The target is a DUF1311 domain-containing protein from Falsigemmobacter.

Target sequence: MRLSALLIPLVLSTPALAQSFNSAPTMECLNAAEPEGSREAGLCIGRSASACFETEGGGTTVGMADCLAAEVKLWDDLLNAAWTEAVAVAKAMDKDNKESSPNAPESEKSLREAQRAWISYRDATCRFEAERYFGGSVATLSASHCVMDLTALQAIRLRSMDRM

Starting design, an antibody Fv with heavy chain HC and light chain LC, each numbered sequentially: VH: QVQLVQSGGGLVQPGGSLRVSCAASGFTSSDYDMDWVRQAPGKGFEWVGRSRSKDDDYTTEYAASVRGRFTISRHTSEDLLYLELNTVKTEDTAVYFCAREGGLKNGDDPSSLIMDIWGQGTMVTVSS VL: DIQMTQSPSSVSASVGDRVIITCRASQGFVFAVAWYQQKPGRAPRLLIYDISNLHSGVPSRFSGRGSGTEFTLTINSLQPEDFATYYCQQHKGRSITFGGGTKVEIK

Every structure here, and the direction of every change in binding, comes from computation; no measurement has confirmed any of them.

The first variant makes a single swap, LC F29L, in CDR-L1. In the starting design, F29 lies against the target's A130, A139 and T140. Computed binding goes down sharply, and the model no longer places the variant with confidence, so there are no new contacts to read. Leucine keeps the greasy character but not the flat aromatic ring, which is probably what this alanine-lined surface is missing. The starting design remains the parent.

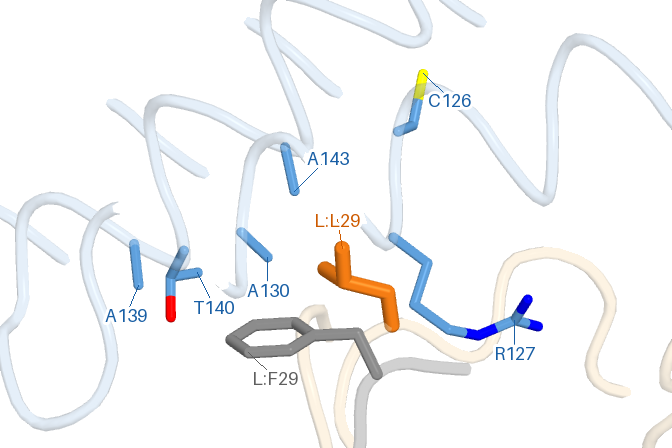
LC F29L, with the old side chain in gray, the new one in orange and the target's C126, R127, A130, A139, T140 and A143 in blue. These views use one predicted model apiece and draw its polar contacts as dashes; only those that persist from model to model count as bonds in the text.

The next variant combines HC D108E in CDR-H3, LC F29I and F31I in CDR-L1, and LC S52G in CDR-L2. F31 sits against the target's D123, C126, R127, A143 and V147, and F29 is placed as before. D108 only grazes the target's W83 and R112, and S52 its K73. This variant is far less likely to bind, by the model, which again offers no reliable pose. Two aromatic rings leave at once, a plausible cause, but four swaps together cannot show which one matters. The parent stays.

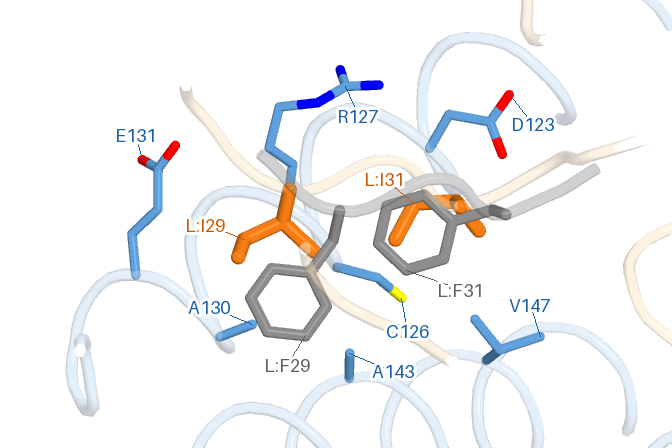
LC F31I and F29I, with the target's D123, C126, R127, A130, E131, A143 and V147.

Now three swaps fall in CDR-H2, HC S53G, D55S and D56R, along with LC F31L in CDR-L1. D55 rests against the target's K109, D56 forms a salt bridge with its R116, S53 merely approaches R116, and F31 keeps the contacts just described. The combination is predicted to impair binding severely, with no dependable pose. One likely contributor is D56R, which puts a positive charge where an acid had paired with the target's arginine. The parent is unchanged.

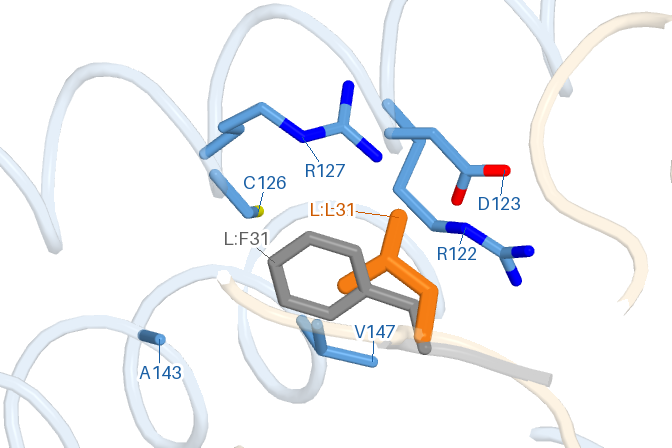
LC F31L laid onto the parent's pose, with the target's R122, D123, C126, R127, A143 and V147.

The following variant carries HC D33Y in CDR-H1, HC L104W and D109S in CDR-H3, and LC K92F in CDR-L3. D33 and L104 have no steady contact with the target. D109 sits near the target's D76, acid beside acid, while K92 lies along the target's R127, positive beside positive. Computed binding goes up. The pose shifts: F92 packs on the target's C126 and R127 and its backbone hydrogen-bonds to R127, S109 lightly meets I119, Y33 grazes R116, and W104 still finds no steady partner. The shift costs HC D56 its salt bridge. Relief of two like-charge pairings may explain the gain, though the swaps are not separated. All four carry forward into the new parent.

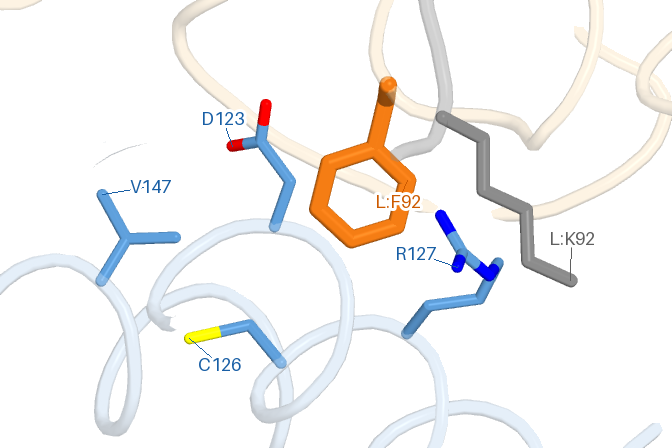
LC K92F, the old binder laid onto the new pose, with the target's D123, C126, R127 and V147.

A lone swap follows, HC D55F in CDR-H2. In the shifted pose, D55 packs against the target's E113, one acid facing another. The change is predicted to improve binding, and here the credit belongs to one residue. F55 packs across the target's E108, K109 and R112, and its backbone hydrogen-bonds to K109. Nearby, HC D57 gains a salt bridge with the target's K109, and LC R65 has one with D66. The swap likely helps by removing a repulsive charge and adding a broad aromatic surface. F55 joins the parent.

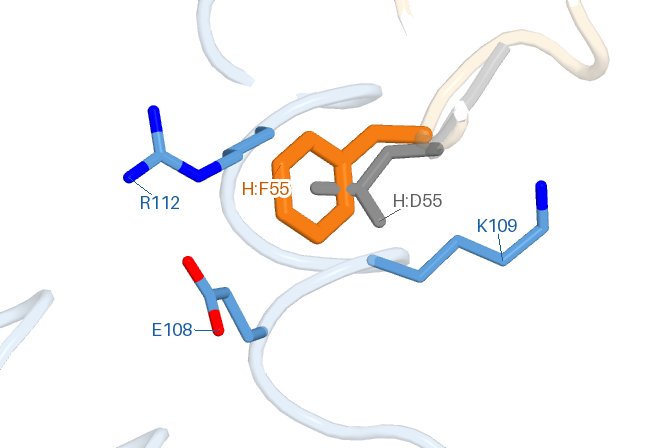
HC D55F, the old binder laid onto the new pose, with the target's E108, K109 and R112.

The next variant brings HC Y33W in CDR-H1, HC S111D and S112T in CDR-H3, and LC F92Y in CDR-L3. Y33 packs on the target's R116. S111 hydrogen-bonds to the target's D76, while its backbone does so to R122. S112 just reaches I119, and F92 packs on D123 and R127. Computed binding falls a long way. W33 and Y92 keep their packing, and Y92 even adds a hydrogen bond to R127, but D111 only brushes I119 and HC P110 loses much of its contact. An acid at 111 would face the target's D76 with like charge, a reasonable suspect within a group of four. The parent holds.

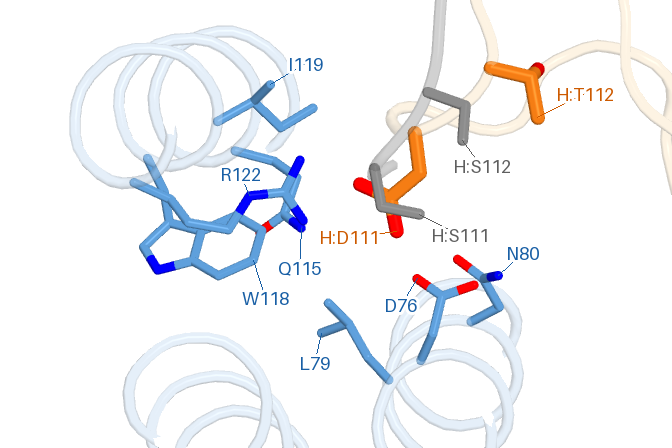
HC S111D and S112T, with the target's D76, L79, N80, Q115, W118, I119 and R122.

HC F55Y, HC S111W, LC F29N and LC H91K come together next, in CDR-H2, CDR-H3, CDR-L1 and CDR-L3. F55 and S111 have the contacts already described; F29 now packs on the target's A130, T140 and A143, and H91 lightly touches R122 and D123. The variant is much less likely to bind, by the model, and its pose cannot be trusted. Tryptophan is far bulkier than serine and cannot replace its hydroxyl, which may be part of the trouble, but the swaps are not isolated. None is kept.

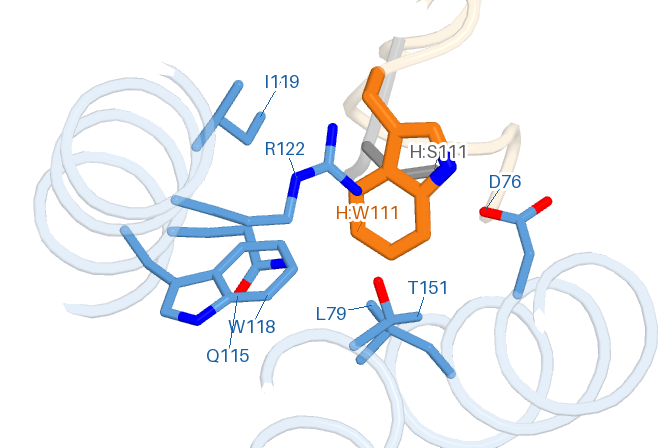
HC S111W, with the target's D76, L79, Q115, W118, I119, R122 and T151.

Three CDR-H3 swaps, HC S109Y, P110A and S111F, are then paired with LC F29Y in CDR-L1. P110 packs on the target's L79, N80, W83 and Q115, with a backbone hydrogen bond to Q115; S109 grazes R116 and I119. Computed binding goes down, plainly but less steeply than in the previous variant. A110 keeps only W83, and F111 packs on L79, W118 and I119 without serine's hydrogen bonds. Y29 still packs on A130, A139 and T140, and Y109 skims N80 and W83. Losing polar contacts at 111 probably outweighs the new greasy ones, although P110A may contribute. The parent remains.

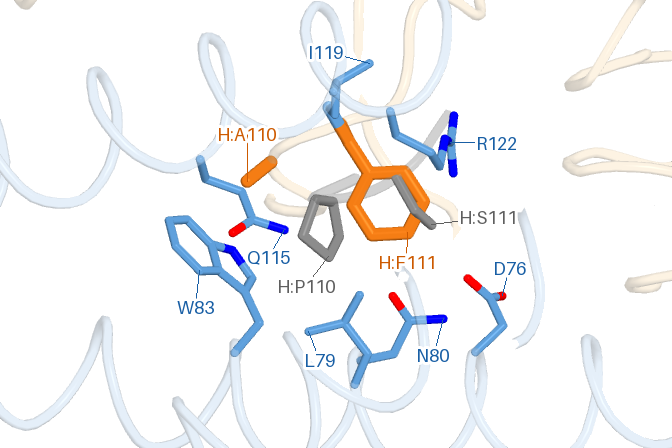
HC P110A and S111F, with the target's D76, L79, N80, W83, Q115, I119 and R122.

HC E101L, N106D and L113E, all in CDR-H3, join LC F31W in CDR-L1. E101 and L113 barely reach the target's R116, N106 barely reaches T84, and F31 packs on C126, A143 and V147. The set is predicted to improve binding. E113 forms a salt bridge with the target's R116, and W31 packs on V72 and V147, while F29 spreads onto C126 and V147. L101 and D106 make no steady contact, and LC N53 gives up a hydrogen bond to K73. The new opposite-charge pair is a sensible explanation, but W31 could share in it. All four swaps enter the parent.

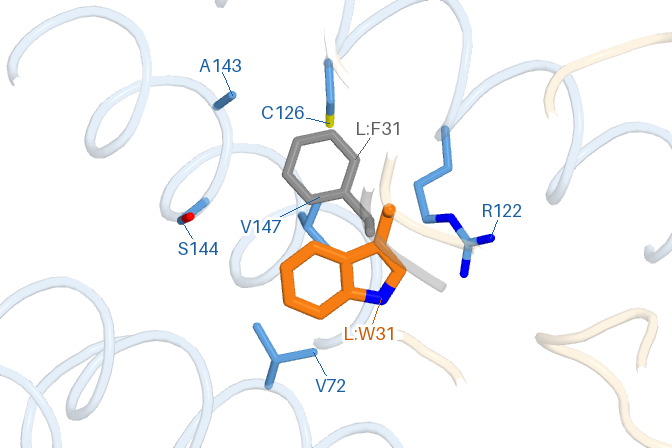
LC F31W, with the target's V72, R122, C126, A143, S144 and V147.

The next variant swaps HC D57A in CDR-H2 and HC D108E, P110F and S111E in CDR-H3. D57 holds its salt bridge with the target's K109. D108 now hydrogen-bonds to W83 and forms a salt bridge with R112, and P110 and S111 keep their established contacts. Computed binding drops steeply, with no pose worth reading. Alanine at 57 cannot pair with the lysine, one probable loss among several that the combination leaves tangled. The parent is retained.

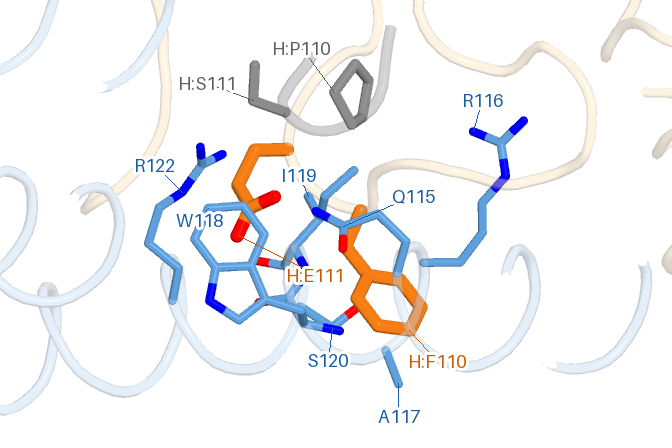
HC P110F and S111E laid onto the parent's pose, with the target's Q115, R116, A117, W118, I119, S120 and R122.

HC Y33D in CDR-H1 is combined with HC S109T, P110D and S111E in CDR-H3. Before the change, Y33 packs on the target's R116, S109 brushes N80, and P110 and S111 are placed as before. This variant is predicted to impair binding badly. D33 does form a salt bridge with R116, yet D110 and E111 make only glancing contacts, and the salt bridges of HC D108 and E113 disappear as the pose shifts. One new charge pair probably cannot repay those losses. The parent stands.

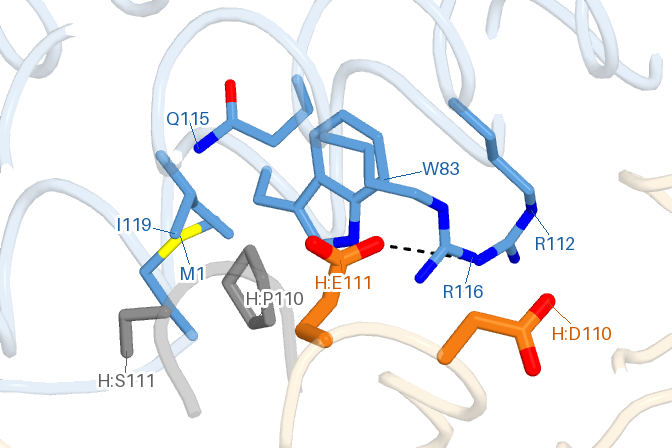
HC P110D and S111E, the old binder laid onto the new pose, with the target's M1, W83, R112, Q115, R116 and I119.

Now HC F55A in CDR-H2, HC P110F and E113L in CDR-H3, and LC F92R in CDR-L3 are tried together. F55 covers the target's E108, K109 and R112, E113 pairs with R116, and F92 packs on D123, A124 and R127, with P110 unchanged. By the model, binding becomes far less likely, and no firm pose emerges. Leucine at 113 cannot form a salt bridge, a likely cost, though three other contact residues change too. Nothing carries over.

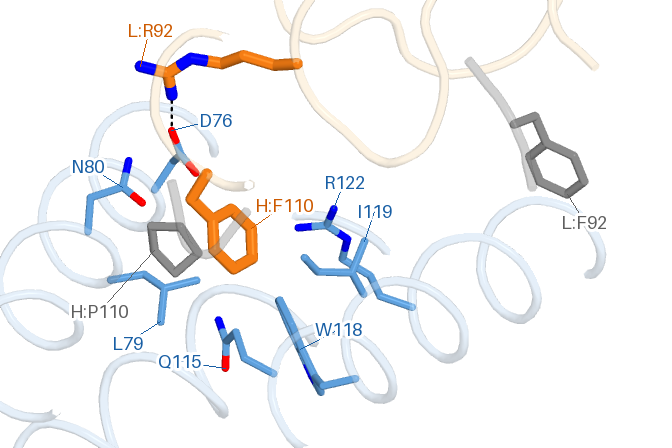
HC P110F and LC F92R, with the target's D76, L79, N80, Q115, W118, I119 and R122.

A related variant keeps HC E113 but repeats HC F55A, HC P110F and LC F92R, adding LC W31F in CDR-L1. W31 packs on the target's V72 and V147; the other three start from the contacts above. Computed binding again goes down sharply. This time the shifted pose can be read: A55 touches only R112, F110 only I119, and F31 packs on V72, R122 and V147. R92 gains a salt bridge with D76, while HC S111 loses its hydrogen bonds. The smaller side chain at 55 offers less surface, which fits the loss without proving it the main cause. The parent is untouched.

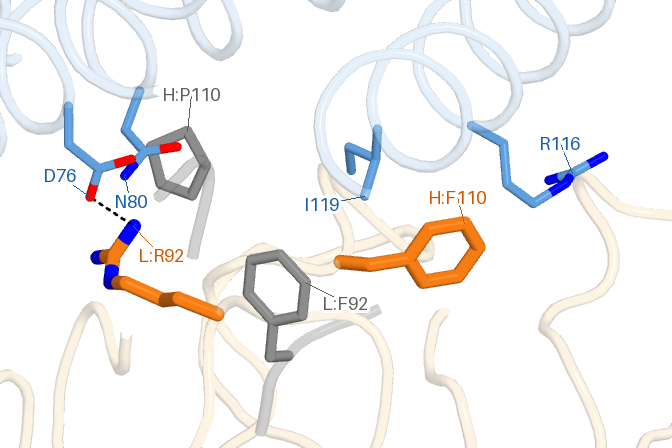
HC P110F and LC F92R, the old binder laid onto the new pose, with the target's D76, N80, R116 and I119.

HC D57L in CDR-H2, HC S112I and E113R in CDR-H3, and LC N53S in CDR-L2 make up the next variant. D57 and E113 hold salt bridges with the target's K109 and R116; S112 skims I119, and N53 skims K73 and D76. The prediction is a large loss of binding, without a usable pose. Arginine at 113 would set positive against positive at R116, a likely harm, but D57L also removes a charge pair. The parent persists.

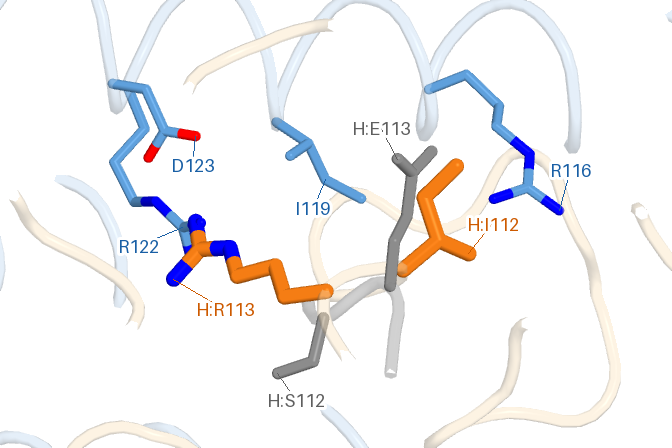
HC E113R and S112I laid onto the parent's pose, with the target's R116, I119, R122 and D123.

Next comes one swap alone, HC S111G in CDR-H3. S111 hydrogen-bonds to the target's D76, and its backbone to R122. Computed binding falls far, and confidence in the pose goes with it. Because nothing else changes, the loss belongs to this position. Glycine has no hydroxyl to hydrogen-bond with D76, the simplest likely reason. Serine stays in the parent.

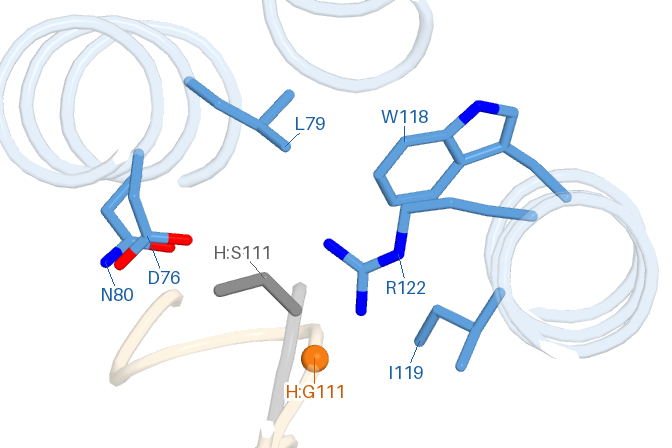
HC S111G, with the target's D76, L79, N80, W118, I119 and R122.

HC Y33R, D57S, S109R and E113P then change together, across all three heavy-chain CDRs. Y33 packs on the target's R116, D57 and E113 hold their salt bridges, and S109 grazes N80. The variant is predicted to bind much worse. R33, S57 and P113 all lack steady contact, and R109 merely skims N80 and I119. Two acids that faced basic target residues are gone, which probably accounts for much of the loss. The parent is kept.

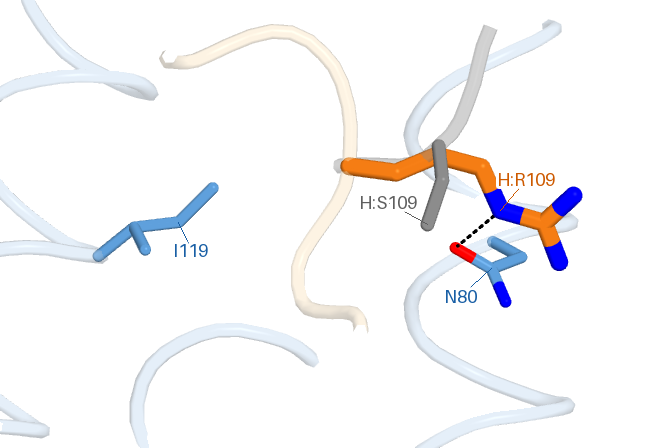
HC S109R, with the target's N80 and I119.

HC Y33W is now tried by itself in CDR-H1, where Y33 packs on the target's R116. Computed binding stays about level. W33 packs on the same arginine, and HC E113 also comes to rest against I119. Either aromatic ring seems to suit this spot, so the parent keeps tyrosine.

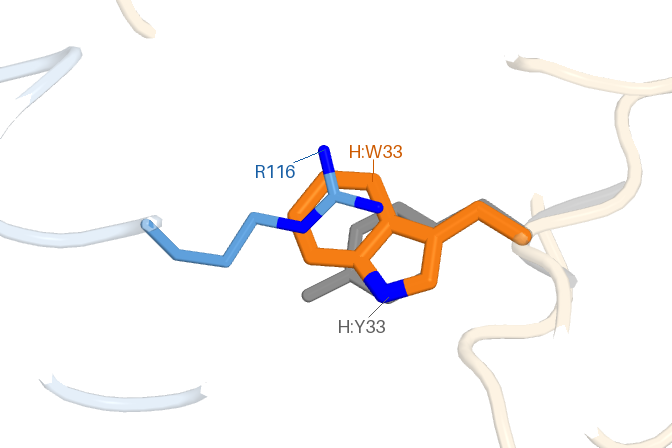
HC Y33W, with the target's R116.

The overall best is therefore the parent that gained HC L101, D106 and E113 and LC W31, on top of HC Y33, F55, W104 and S109 and LC F92. It is predicted to bind far better than the starting design.

Best design: VH: QVQLVQSGGGLVQPGGSLRVSCAASGFTSSDYYMDWVRQAPGKGFEWVGRSRSKFDDYTTEYAASVRGRFTISRHTSEDLLYLELNTVKTEDTAVYFCARLGGWKDGDSPSSEIMDIWGQGTMVTVSS VL: DIQMTQSPSSVSASVGDRVIITCRASQGFVWAVAWYQQKPGRAPRLLIYDISNLHSGVPSRFSGRGSGTEFTLTINSLQPEDFATYYCQQHFGRSITFGGGTKVEIK

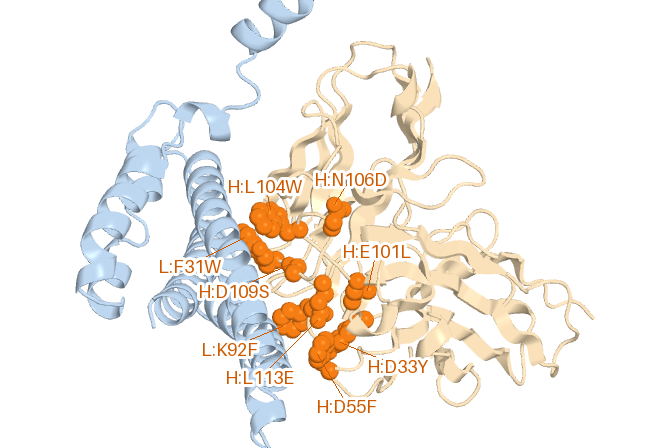
The whole final complex, with the target in pale blue, the binder in pale orange and the side chains that differ from the start as orange spheres.

Taken together, the predictions favor a binder that sets aromatic rings on one part of this target and acids on another. On the light chain, positions 29, 31 and 92 cover a surface that includes the target's C126, R127, A130, A143 and V147. Phenylalanine at 29 has the firmest support, since leucine alone is costly there. Tryptophan at 31 and phenylalanine at 92 arrive in winning groups, so their own shares remain unknown.

On the heavy chain, phenylalanine at 55 is a clear gain over aspartate, spreading over the target's E108, K109 and R112. Position 33 accepts tyrosine or tryptophan equally against R116. Acids at 57, 108 and 113 pair with the target's K109, R112 and R116, and every variant that removes the acid at 57, or the glutamate once it is present at 113, does worse, though always alongside other swaps. Even glutamate for aspartate at 108 appears only in losing groups.

Serine at 111 should be left alone: glycine fails by itself, and acidic or large aromatic replacements fail in combination. Proline at 110 also looks worth keeping, with the same doubt about grouped swaps. What to avoid, on these predictions, is an acid facing the target's D76 or E113, a positive charge facing its R116, and the loss of aromatic surface at light-chain 29 or heavy-chain 55. A single new salt bridge does not make up for a disrupted interface.